Designing a minibinder against a Cohaesibacter NUDIX protein

A tryptophan marks one end of this site, on a helix lined with leucines and phenylalanines. Beyond that oily stretch lies a polar region rich in glutamate. Both belong to our target, a NUDIX domain-containing protein from Cohaesibacter, and we start with a helical minibinder of 89 residues that reaches across them.

The target: MHSVNRLRKMNVLNMLSKAKISLHLPKWLISLFVLFQSGFRGVSLGVRVVILDAEGAVYLVRHSYMKGWYLPGGGVERGETALEAAKREVAEEAGIQMTGIPELHGVFLYDGYAVPDHICCFIVRDGQWIPMDGANSNGASGDGEIVEGAFFAPEALPDGATAATRARIKEIIEDGPVDDQWLRRA

The starting binder: MSEEELREKVAFEVILLMVLIFKPGLLTRKERKEKIKELAKLMKKHKEIVETSPDIALFQLIMKIILEINGRYKFFRRTMKKLKKELKK

Here is the predicted structure of the unmutated complex.
């Protein structure tokens, strides 16, 4: 991922250089490209949620546009708290309404993107959630974003569950030390 | 104004609204919803220009790539869905 970040920056600059030579782009368009890209050098905040059922199984989702099984989650938007974002994402991706106050498991750095991401990881235990009224767990969005979602026993996580997902589940199940990096060895 | 001047003005206005709407962290969810309605109205009014503008097409492609490499593809996808929904109204 780190080498991909360098290549991504180089590729964008090469594209703009080639487009300038070939297309004679208007100055206002070039300015809007620069403006759009300029704010991506900061940091971002996201949430991920470990949802447990009565047997201690963990809810994971698979998205149509990326490989692997992930904890439900997403970015925190301007004007909402991390808890509000967690509730929103769980409803949208899992069709689950949180009814209790979730536990904050930890805050983690993920530096696999061009902009480092900070992830608040919450735990929602059995008794703190219900299926949404009339919800279809096969993709709350209706556009095929979520291909599949299911509860998995921690001992039998699906192939393609990411190393980061496995690490969070291990920390929670074993009540062990909580890391500060989302994925080590990158 | 000439046809070319109108095409350039419309392209600028569409792309500026795209910058506001699709730049993560700039707008609240409520503000983005209102700007999506504004963009949809503009695009419907100038449908032929929007569908044939190379400037708009290029900006959309580059915007998608920038969002993807910054871990924001989900945000892009969901925001486009909301825009498409407004365009169908």
């Amino acid at each position: 991922m780190h080498s991909v970040n360098r290549l991504r920056k180089m590729n964008v600059l090469n594209m703009l250089s080639k487009a300038k030579i070939s297309l004679h782009l208007p100055k206002w368009l070039i300015s809007l490209f620069v403006l759009f890209q300029s704010g991506f050098r900061g940091v971002s905040l996201g949430v991920r949620v470990v949802i447990l059922d009565a047997e201690g199984a963990v809810y994971l989702v698979r998205h149509s546009y990326m490989k692997g099984w992930y904890l439900p989650g997403g970015g925190v938007e301007r004007g909402e708290t991390a808890l509000e974002a967690a509730k929103r994402e769980v409803a949208e991706e899992a069709g689950i309404q949180m009814t209790g106050i979730p536990e904050l498991h930890g805050v983690f750095l993920y530096d696999g993107y061009a902009v480092p991401d900070h992830i608040c990881c919450f735990i929602v235990r059995d008794g703190q959630w219900i299926p949404m009224d009339g919800a279809n767990s096969n993709g709350a969005s209706g556009d095929g974003e979520i291909v599949e979602g299911a509860f998995f026993a921690p001992e039998a996580l699906p192939d393609g569950a990411t190393a980061a997902t496995r690490a969070r589940i291990k920390e929670i199940i074993e009540d062990g030390p909580v890391d500060d990096q989302w994925l080590r060895r990158a | 104004m000439s046809e070319e001047e109108l095409r350039e003005k419309v392209a600028f206005e569409v792309i500026l609204l795209m910058v506001l709407i699709f730049k993560p962290g700039l707008l609240t969810r409520k503000e983005r919803k209102e700007k999506i309605k504004e963009l949809a109205k503009l695009m419907k009014k100038h449908k032929e220009i929007v569908e044939t503008s190379p400037d708009i097409a290029l900006f959309q492609l580059i915007m998608k790539i920038i969002l993807e490499i910054n871990g924001r593809y989900k945000f892009f996808r969901r925001t486009m869905k909301k825009l498409k929904k407004e365009l169908k109204k």

Every structure here is predicted, and the effect of each substitution is judged by computation, without measurement. Each round alters the template, meaning the best design so far.

1. We begin with R29->P in the binder's second helix, where the arginine forms a salt bridge with target E77 and lies against target R88. The modelled interface deteriorates sharply. Proline still touches E77 but cannot pair with its charge, and, lacking a backbone NH, it probably strains the helix too.

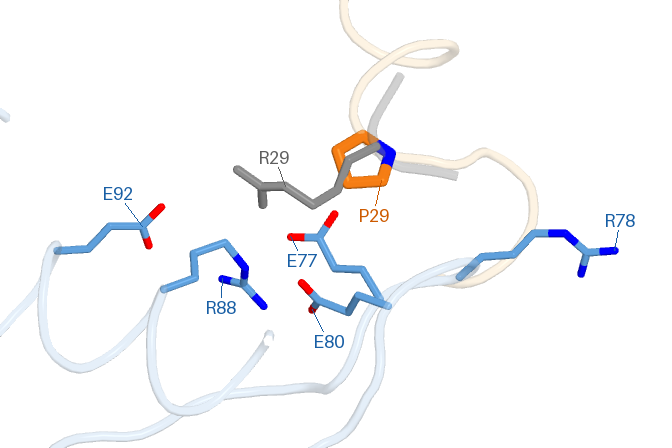
R29->P, with the old side chain in gray, the new one in orange, and target residues including E77 and R88 in blue. These views use one predicted model apiece and draw its polar contacts as dashes; some don't hold up in repeat predictions, and the text doesn't count them.

2. Next comes R78->L in the binder's fifth helix. This arginine makes salt bridges to target E89, E92, E93 and E145. The substitution is predicted to be harmful. Leucine merely rests against E145, and although binder R77 picks up a bridge to that glutamate, the acidic cluster presumably misses its positive partner.

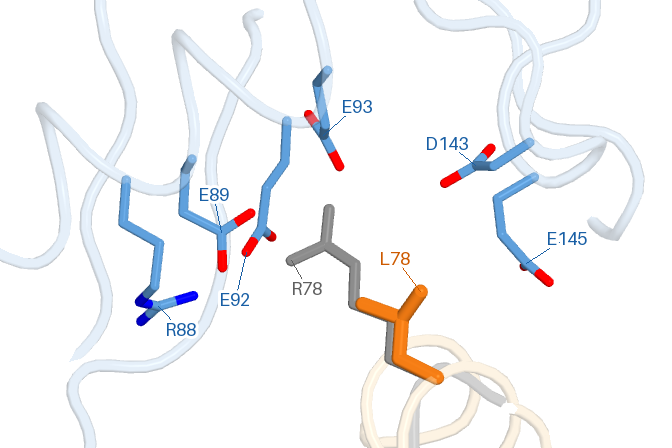
R78->L among target E89, E92, E93 and E145.

3. Binder K23, in the loop after the first helix, touches target F36 and hydrogen-bonds to the backbone of L35 and F36. With K23->R, the modelled interface improves, and this becomes the template. Arginine keeps the L35 bond and the F36 contact, gives up the F36 bond, and reaches target G39. Elsewhere, binder N70 gains a hydrogen bond to the backbone of target V115. The benefit may come from the broader guanidinium group, from that distant adjustment, or from both.

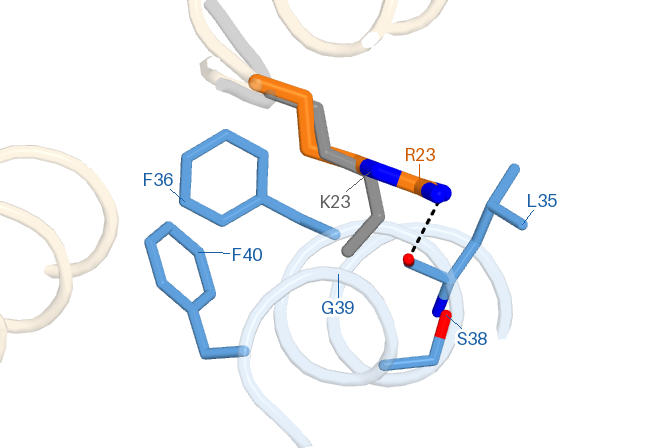
K23->R beside target L35, F36 and G39.

4. One step along the loop, P24->W replaces a proline that sits against target F40. The change is predicted to be harmless, but no better, so the template stays. Tryptophan retains F40 and spreads over target G75, V76 and E77. The contacts don't explain why that extra surface earns nothing.

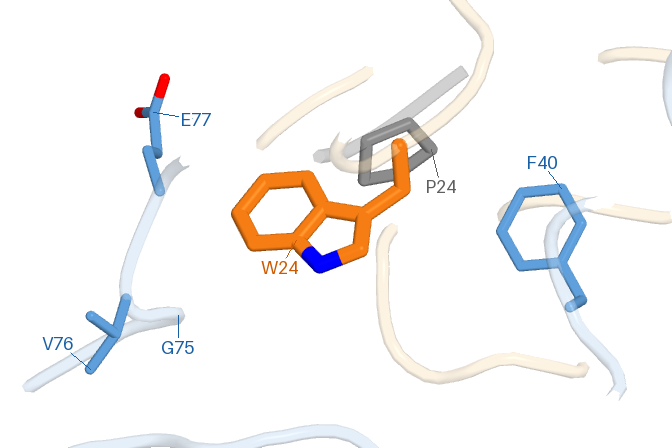
P24->W with target F40, G75, V76 and E77.

5. In the binder's fourth helix, I69->V shortens a residue that touches target A114 and shares a backbone-to-backbone hydrogen bond with it. The modelled interface is essentially unchanged, and we keep isoleucine. Valine loses the packing but preserves the bond, suggesting that the extra methyl group contributes little.

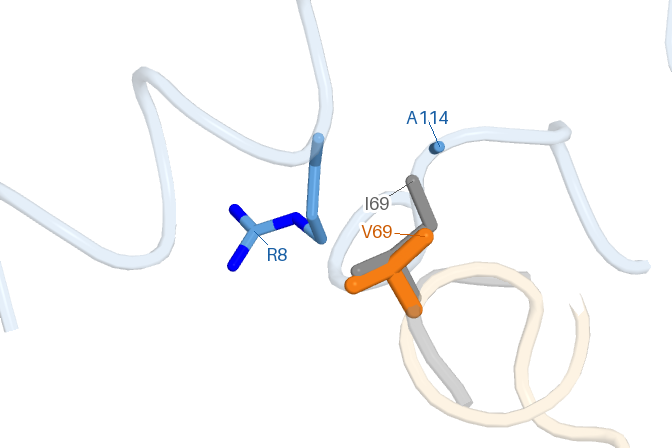
I69->V near target R8 and A114.

6. Back on the fifth helix, binder K81 leans on target D143 and hydrogen-bonds to its backbone. K81->I is predicted to be helpful, and it joins R23 in the template. Isoleucine stays against D143 while binder R77 takes over the hydrogen bond. The backbones of binder G25 and L26 also bond to the target's R78, though that happens in round 4 without benefit. Perhaps a less flexible, nonpolar side chain settles better here.

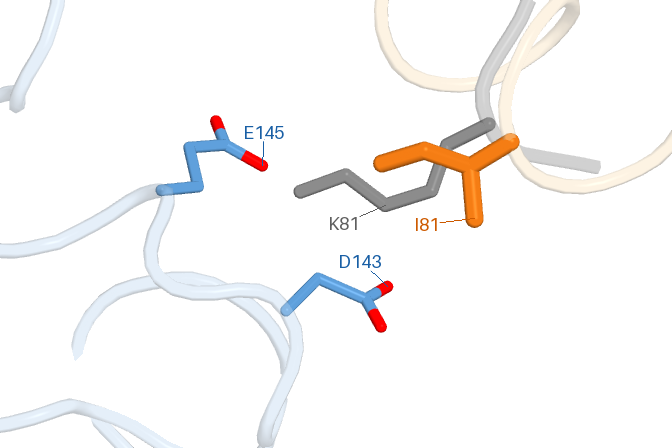
K81->I next to target D143 and E145.

7. R78->K exchanges one positive residue for another where the binder bridges target E89, E92, E93 and E145. The modelled interface deteriorates. Lysine holds E89, E92 and E93, but E145 passes to binder R77, which loses its bond to target D143. Charge alone seems insufficient: arginine's wide, flat tip probably spans the cluster better.

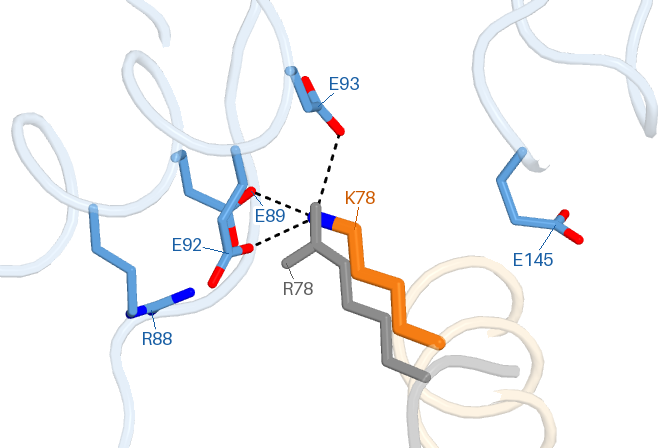
R78->K facing target E89, E92, E93 and E145.

8. Binder N70, at the end of the fourth helix, contacts target F40 and V115 and hydrogen-bonds to the V115 backbone. The substitution N70->L is predicted to be very harmful. Leucine touches both residues and target A114 as well, but cannot make the bond, and binder F22 and L58 lose contact with target F36 and F33, respectively. The amide may help position the binder as a whole.

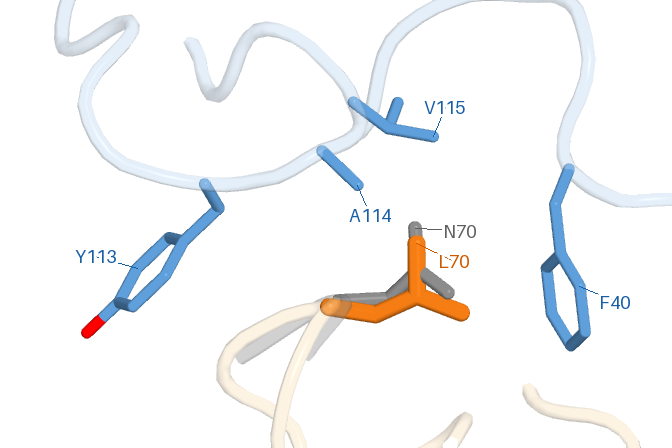
N70->L with target F40, A114 and V115.

9. Now R78->Y puts an aromatic ring in place of the binder arginine that pairs with the target's glutamate cluster. Here the modelled interface deteriorates severely. Tyrosine only grazes target E92, and this position's salt bridges vanish. A rigid, neutral ring is probably a poor match for closely spaced carboxylates.

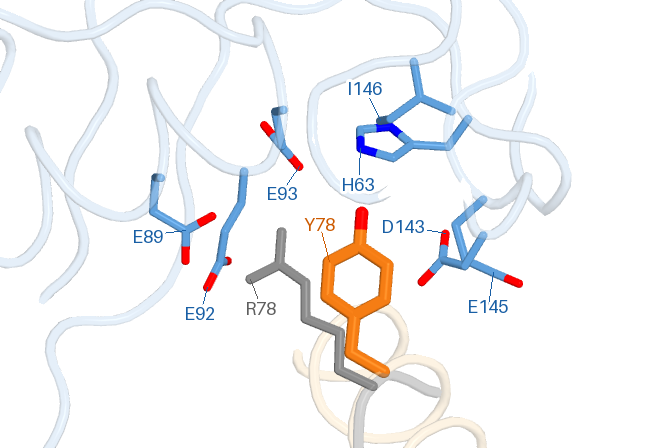
R78->Y amid target E89, E92, E93 and E145.

10. In the binder's loop, L26 uses its backbone to hydrogen-bond to the target's R78. L26->Q leaves the modelled interface about where it was, and leucine stays. Glutamine just brushes that arginine and the bond is gone, which suggests that this bond is dispensable.

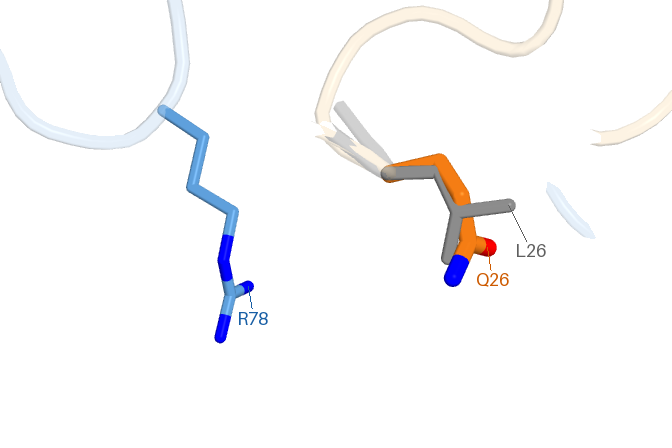
L26->Q beside the target's R78.

11. On the binder's first helix, I15->F enlarges a side chain nestled against L32 and W28, the target tryptophan we opened with. The prediction is that this is harmful. Phenylalanine adds target L29, but binder F12, D55 and L58 lose their respective contacts with target L32, L29 and F33. The ring likely wedges its neighbors away.

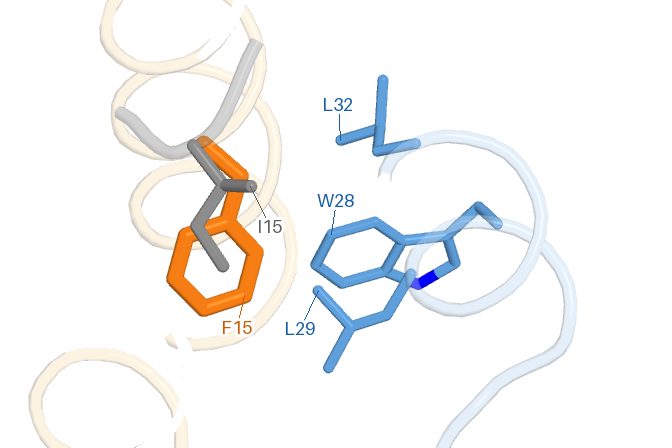
I15->F against target W28, L29 and L32.

12. We return to binder R29, which in this template bridges to target E77 and E92 while lying beside target R88. With R29->I, the modelled interface deteriorates. Isoleucine touches only E77, with no salt bridge. Taken with round 1, this suggests that pairing with glutamate outweighs any repulsion from R88.

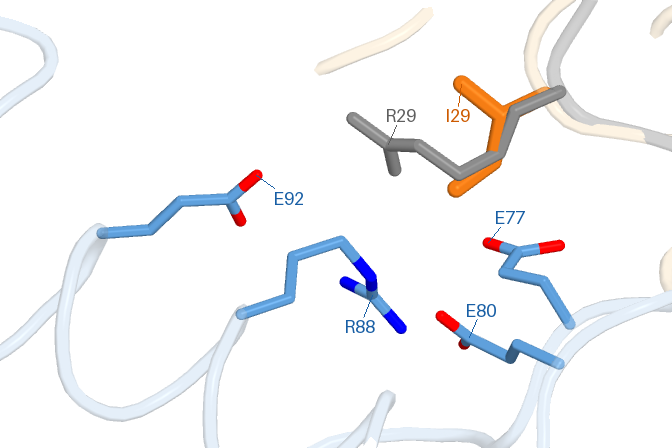
R29->I near target E77, R88 and E92.

13. Binder G71 links the fourth and fifth helices and makes only glancing contact with target Y113. G71->D is predicted to be strongly harmful. Aspartate presses against Y113, while binder I69 loses its hold on target A114 and binder N70 its packing against target V115. The turn probably needs glycine's small size or backbone freedom.

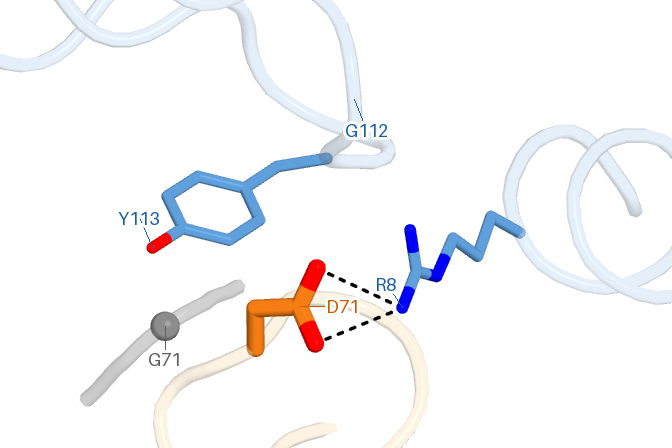
G71->D alongside target G112 and Y113.

14. K74->W alters a fifth-helix lysine that lies along target Y65, hydrogen-bonds to the backbone of target G73 and bridges to target E93. The modelled interface deteriorates greatly. Tryptophan meets target H63, Y65, M66 and Y70, but the polar links disappear, and binder I69 again parts from target A114. Added bulk apparently cannot replace a well-placed charge.

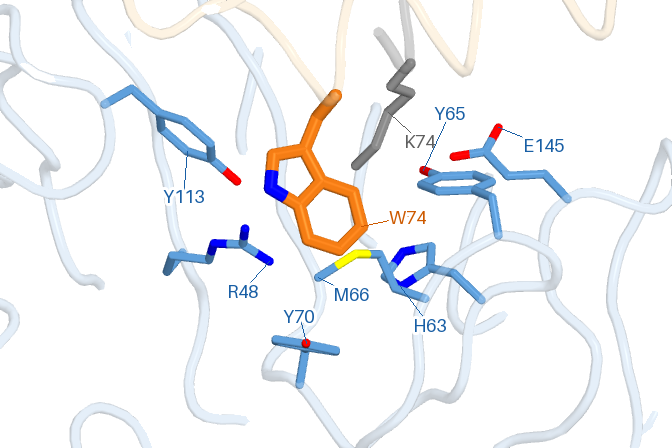
K74->W among target H63, Y65, M66 and Y70.

15. F12->Y adds a hydroxyl to a ring on the binder's first helix that rests on target W28 and L32. This is predicted to be harmless, with no gain, so phenylalanine remains. Tyrosine keeps the same partners, and it is presumably the ring that matters.

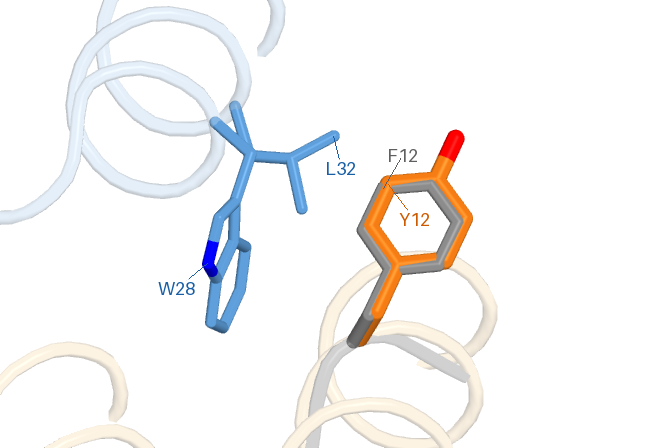
F12->Y against target W28 and L32.

The best design overall is the template from round 6, carrying K23->R and K81->I. Its modelled interface is far better than the starting one, and is predicted with confidence.

Its sequence: MSEEELREKVAFEVILLMVLIFRPGLLTRKERKEKIKELAKLMKKHKEIVETSPDIALFQLIMKIILEINGRYKFFRRTMIKLKKELKK

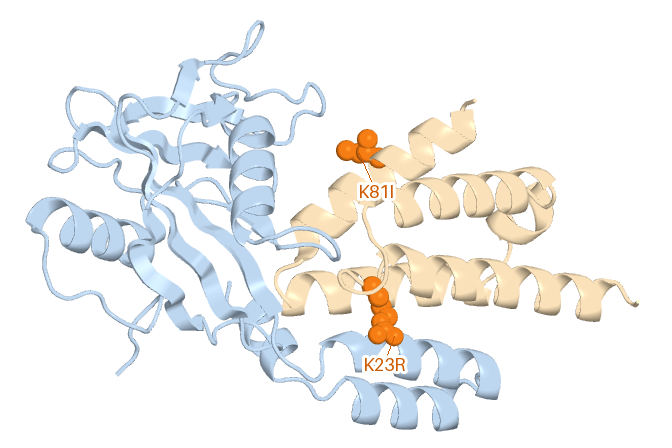
The final complex, with the target in pale blue, the binder in pale orange, and the side chains from K23->R and K81->I as orange spheres.

So what does this target want? Along its oily helix, from W28 to F40, the predictions favor a fitted nonpolar face, supplied by binder residues such as F12, I15, V19, F59 and I66, with arginine at binder position 23 bonding to the target's backbone. At the glutamates they favor positive side chains: binder R29 for target E77 and E92, binder K74 for target E93, and binder R78 for the cluster, where even lysine falls short. Near target A114 and V115 they favor the binder's N70 amide followed by G71, and beside target D143, isoleucine over lysine at binder position 81.

Binder positions 12, 24, 26 and 69 tolerate the substitutions tried. What the predictions advise against is stripping charge from the residues facing the glutamates, putting proline in the second helix, crowding positions 15 and 71, and trading the polar links at 70 and 74 for more nonpolar contact.